The starting design is a 91-residue minibinder that pairs its second strand with a strand of its target, a fungal adenine phosphoribosyltransferase, and rests its first helix against the neighboring helices.

Target: MLPTAPNFPGKDIDFRYVLNIAKQKGGLALCTSLLKSHFLGDWKKVDAVVTSETSGYVLASPLAMEIEIPLVLIAKGNKFPPPTVSVQRRMSYISSRILNASDKGRFEVDANVVRKGDSVVIVDDVLATGETLVAVLELLVKVGLQPEDISVMVAAEFPFHRGREKLWAHGFGRVAVQSLLVLDGQ

Starting design: GDIIDVTFEYRGTKVTLFLRIDKLSKEDKALLVQFVADVLGPDDDDDDDDDFEVTEEEVEEFFEKYGGAVSQAEIFKRLLEHALEERERRR

Predicted starting complex, target first:
Amino acid sequence: MLPTAPNFPGKDIDFRYVLNIAKQKGGLALCTSLLKSHFLGDWKKVDAVVTSETSGYVLASPLAMEIEIPLVLIAKGNKFPPPTVSVQRRMSYISSRILNASDKGRFEVDANVVRKGDSVVIVDDVLATGETLVAVLELLVKVGLQPEDISVMVAAEFPFHRGREKLWAHGFGRVAVQSLLVLDGQ
Amino acid sequence: GDIIDVTFEYRGTKVTLFLRIDKLSKEDKALLVQFVADVLGPDDDDDDDDDFEVTEEEVEEFFEKYGGAVSQAEIFKRLLEHALEERERRR
């Protein structure tokens, strides 16, 4: 039974659907151009593009190159040499049974590449549940950034999963969030 | 801002694009229409010689034909609806 159910676009997000644009000739350039031109703030005031492993790297890397500002990578586990800053993600019951919960639940960033007082844009392909985004935001605040200096851009948002409400519940209501495409279904 | 939102429903999903359609080249419009149609349409299994494709010429003709009569957002919406209908017809 293929996508005839009302909840198809909003239930089980397959990153392949959103990132399929990258398989098309010119598609990644299009995504880069859209993110660059639709950011509501001022790129001249942005110190870095921030993204997390793994799908976010696909969109964030060419954007950082086009804007000519640093790309800050957030990784799972022990991928960076010290010094690092890290947070532990709260894993769902199902996620912890599927994944080894040790280092795979931990996000980290190199302490030398993002600094207190920086203004950044987080770039990701999808906003669904918001769990990843909350972890990234918590990490950046731990480094010393202020929520009002953090913006988020995503290519697609699925409001069925109430990701914005999760951000608000964790104190990130002041973080600006832009979505290029919103798919609001069951 | 000059972001033009395009909103429509397809099979129970409300789709909104927050994009400056008037700033896109005809090639980029075609890619975007194709991408949205692919995301929303059903998978085609073994139709590789008869694939529906939105061309730059079709986009240009669509926007030129309706230019001045309706908004750029409305023209783009109609092109998306056309692409989705064509994809369904070829199933």

Binder K14, T16 and F18 form backbone hydrogen bonds with target D184, V182 and L180, while binder L31 and F35 lie against target G26, V18 and I21. All structures and binding effects here are computed rather than measured, and may be mistaken.

What does I3->M + K14->E + L32->A do?

Result: Predicted affinity is lower. In the parent, I3 touches target H38, K14 pairs with target D184, and L32 grazes target L30. The mutant cannot be placed reliably, leaving the responsible substitution unknown.

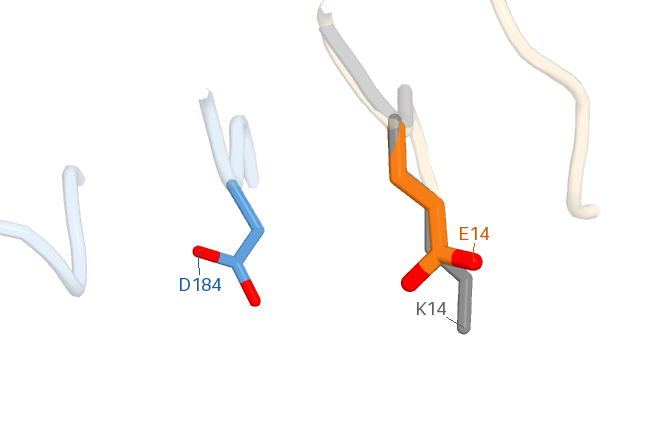
K14->E beside target D184, with the old side chain gray, the new one orange and target residues blue. In every panel, a dashed line is a polar contact in that particular model; the discussion ignores those that don't recur across predictions.

How does L19->R + L31->E + L40->M fare?

Result: The calculation strongly disfavors it. L19 originally meets target L34, H38 and L180, L31 covers target G26, and binder L40 brushes target L183. No dependable pose emerges, plausibly because two charges enter largely nonpolar surroundings.

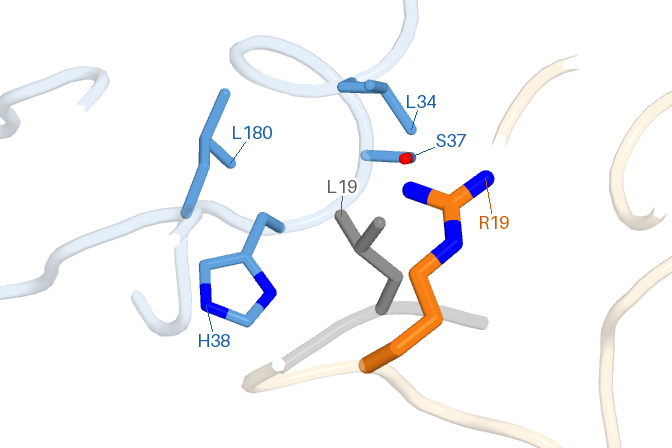
L19->R with target L34, S37, H38 and L180.

What about V15->K, in the pairing strand?

Result: Predicted affinity is much lower. Valine only skims target L181 and V182, yet with lysine the binder has no convincing placement. A long, charged side chain probably suits this hydrophobic stretch poorly.

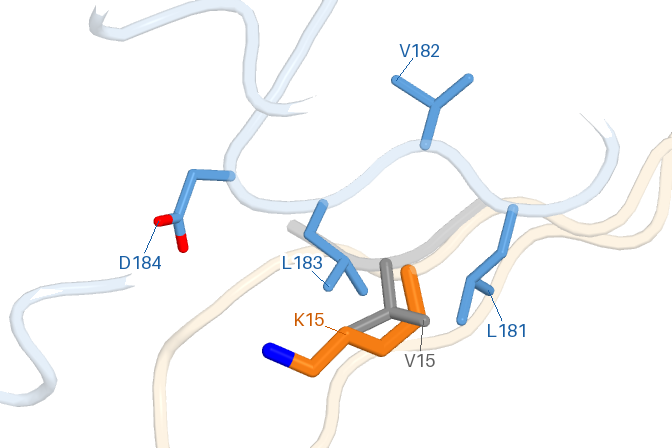
V15->K alongside target L181 through D184.

What follows from L24->M + L32->R?

Result: The predicted effect is strongly negative. Both leucines lightly touch target L30, and L24 also reaches target L34. The mutant's pose is uncertain; charge near these leucines may be costly, but neither substitution is isolated.

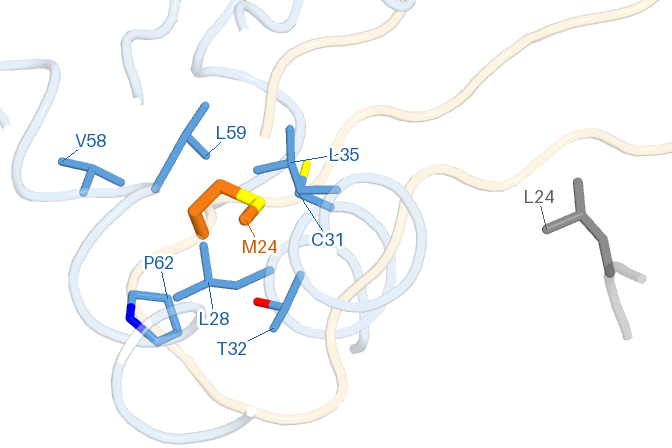
L24->M, overlaid on the parent's pose, with target L28, C31, L35 and V58.

Suppose the substitution is L31->Y?

Result: Predicted affinity is lower. Tyrosine keeps target G26, adds target L30 and hydrogen-bonds to the backbone of target K25. Binder I3 and V15 also gain contacts, but L19 loses target L34 and H38. The ring may shift the binder unfavorably despite its local gains.

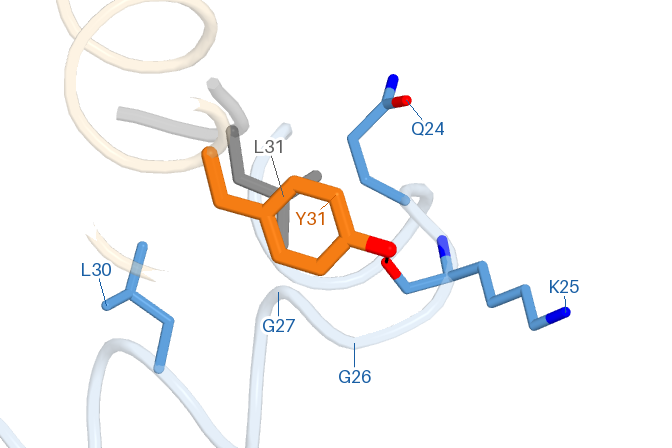
L31->Y near target K25, G26 and L30.

Where does T16->Y + R20->N lead?

Result: Predicted affinity is essentially unchanged. Tyrosine preserves the backbone pairing with target V182 and also leans on it. Asparagine retains the backbone bond to target H38, but loses arginine's packing there and its bond to target S37. Gains and losses may cancel.

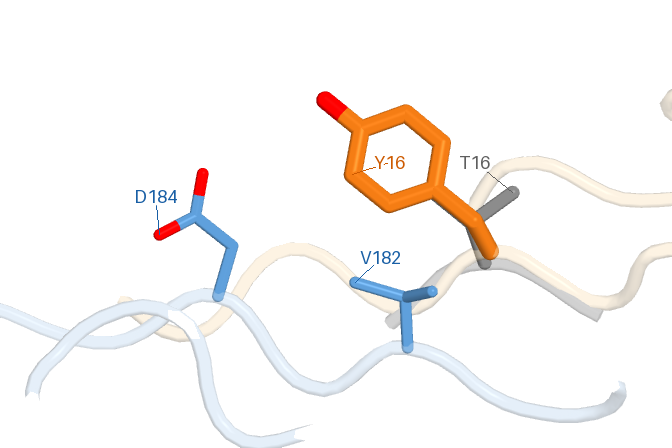
T16->Y beside target V182 and D184.

What happens with L24->F?

Result: The calculation disfavors it. The loop leucine's light contact with target L30 and L34 gives way to an unresolved pose, perhaps because a rigid ring fits poorly there.

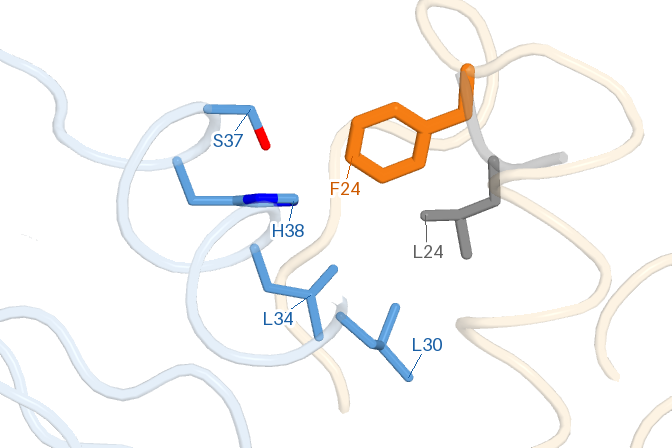
L24->F with target L30, L34, S37 and H38.

How does I21->P + L31->I compare?

Result: Predicted affinity is higher, and this mutant becomes the parent. Where leucine meets only target G26, isoleucine also reaches target I21, Q24, G27 and L30, and its backbone bonds to Q24. Binder R20 and Q34 gain packing, while F18 and L19 lose some. The branched side chain seems a good fit, though P21, without steady target contact, could contribute by stiffening its loop.

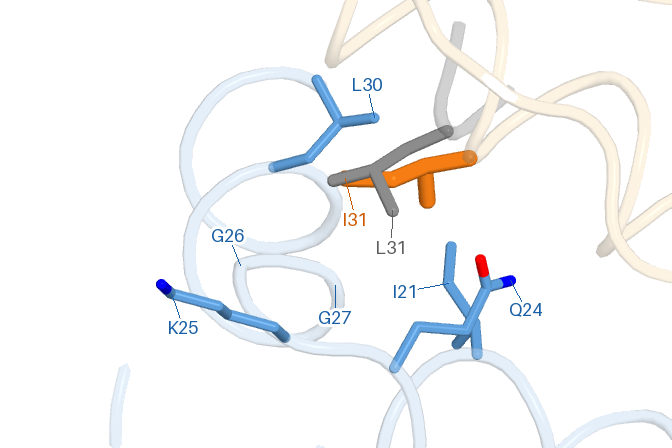
L31->I among target I21, Q24, G26, G27 and L30.

What comes of L19->F + Q34->H + V36->P?

Result: Predicted affinity is far lower. In the parent, L19 grazes target H38, Q34 meets target Q24, and V36 meets target L181. The mutant has no trustworthy pose. Proline could disrupt the first helix, although the other substitutions may share the blame.

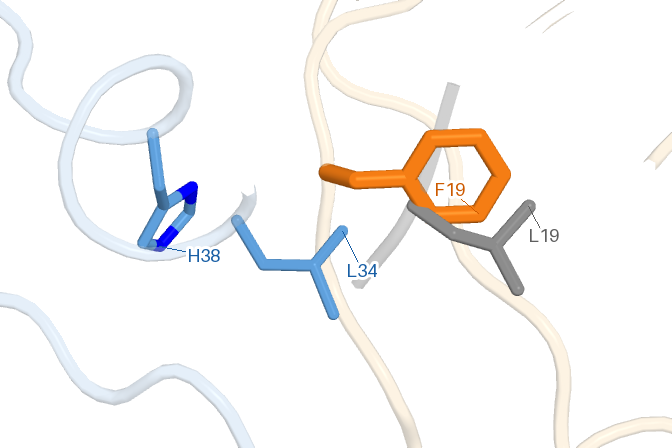
L19->F near target L34 and H38.

And V39->L, which adds a single carbon?

Result: The predicted effect is positive, so L39 is carried forward. Valine's contacts with target V18, L181 and L183 are exchanged for target I13 and Y17, suggesting that extra reach helps. Binder F18 also gains a backbone bond to target H38, while binder L40 leaves target L183.

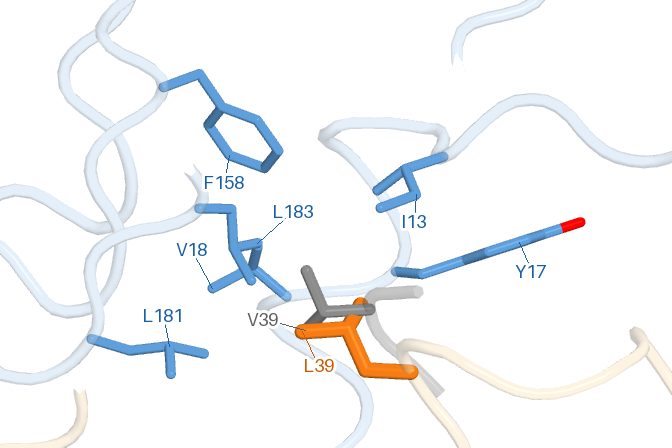
V39->L amid target I13, Y17, V18, L181 and L183.

What is the effect of R20->K + F35->H + E53->R?

Result: The mutant is disfavored by the calculation. K20 keeps target S37 and adds target H38, while position 53 has no steady contact. H35 gains hydrogen bonds to target Y17 and N20 but loses phenylalanine's contact with target V18. Polar bonds may not repay the lost hydrophobic packing, though this substitution is not tested alone.

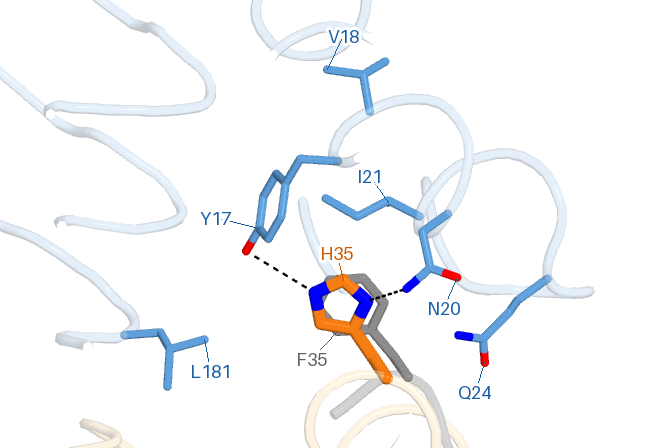
F35->H with target Y17, V18, N20 and I21.

How about V36->L?

Result: Predicted affinity is lower. Valine has no steady target contact in this parent, whereas leucine reaches target L181. That added contact does not explain the decline.

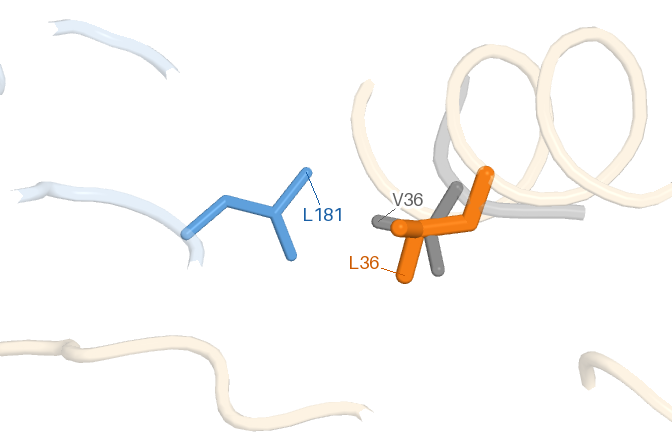
V36->L beside target L181.

What does R11->D + L19->V bring?

Result: The predicted effect is about neutral. Position 11 trades packing against target P9 for glancing contact with target G10 and K11. Binder positions 18 and 19 lose their backbone bonds to target H38, while R20 settles against it, possibly compensating.

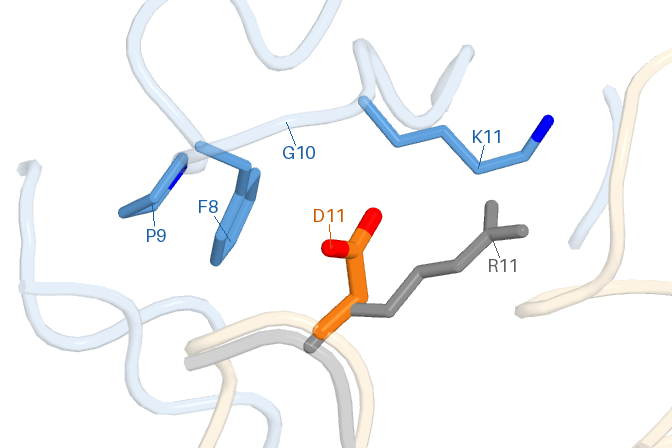
R11->D near target F8, P9, G10 and K11.

What if the combination is R11->D + E64->A + E88->A?

Result: Predicted affinity stays about level. D11 gives up target P9, apparently at little cost. Positions 64 and 88, on the binder's other helices, have no lasting target contact before or after.

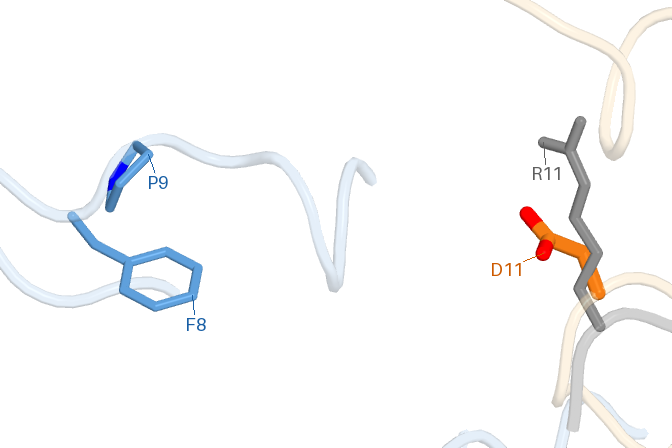
R11->D with target F8 and P9.

How does T13->I + R20->K + R87->K turn out?

Result: The calculation favors it, and all three substitutions enter the parent. Binder I13 keeps target L183 and adds target F8, K20 keeps target S37 and adds target H38, and position 87 makes no steady contact. Replacing threonine's hydroxyl between hydrophobic neighbors plausibly helps, but the credit cannot be divided.

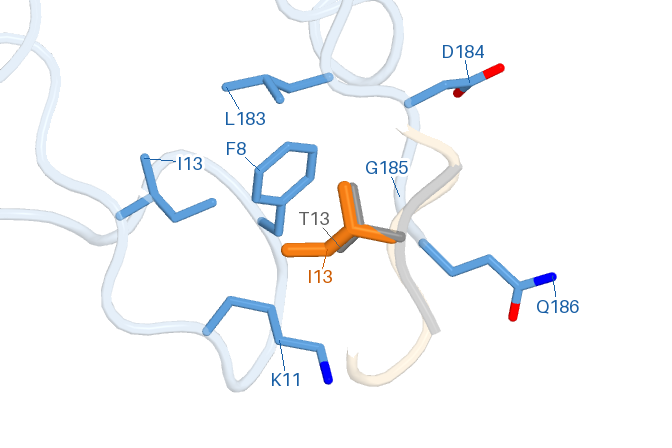
T13->I among target F8, I13, L183 and D184.

What does R11->D do on its own?

Result: Predicted affinity is about the same. Arginine has no persistent contact in this parent, and aspartate merely brushes target G10 and K11, so charge here seems to matter little. R11 stays.

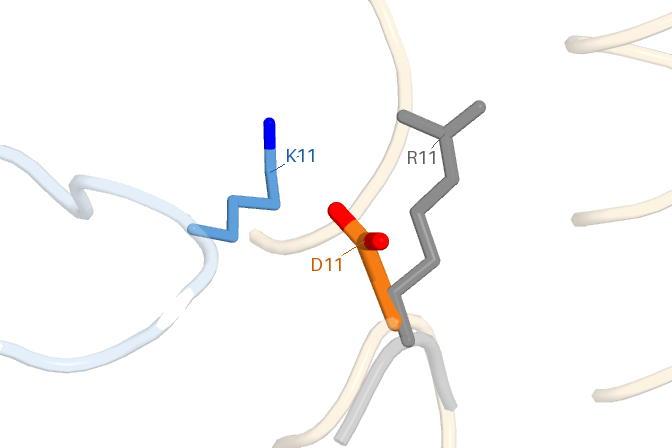
R11->D beside target K11.

The best design carries T13->I + R20->K + I21->P + L31->I + V39->L + R87->K, with a confidently modelled interface and much higher predicted affinity than the start.

Final design: GDIIDVTFEYRGIKVTLFLKPDKLSKEDKAILVQFVADLLGPDDDDDDDDDFEVTEEEVEEFFEKYGGAVSQAEIFKRLLEHALEEKERRR

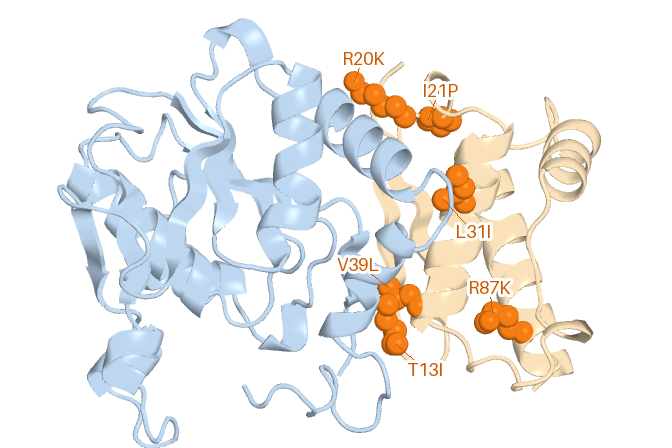
The final complex, with the target pale blue, the binder pale orange and side chains that differ from the start as orange spheres.

What, then, does this target want? The predictions favor a strand whose backbone at positions 14, 16 and 18 pairs with target D184, V182 and L180. Alternating with these, hydrophobic binder I13, V15 and L17 cover target F8, L183 and L181. Just beyond, the backbone of binder positions 18 and 19 bonds to target H38, and K20 engages target S37 and H38.

Along the first helix, they favor nonpolar side chains of particular shapes: isoleucine at 31 against target Q24, G26 and L30, phenylalanine at 35 against target V18 and I21, and leucine at 39 against target Y17. Bulk alone is no advantage, since F24, Y31 and L36 in the binder each lower predicted affinity. The predictions weigh heavily against lysine at 15. Less certainly, because the evidence comes from combined substitutions, they also discourage charges at 19, 31 and 32, histidine at 35 and proline within this helix.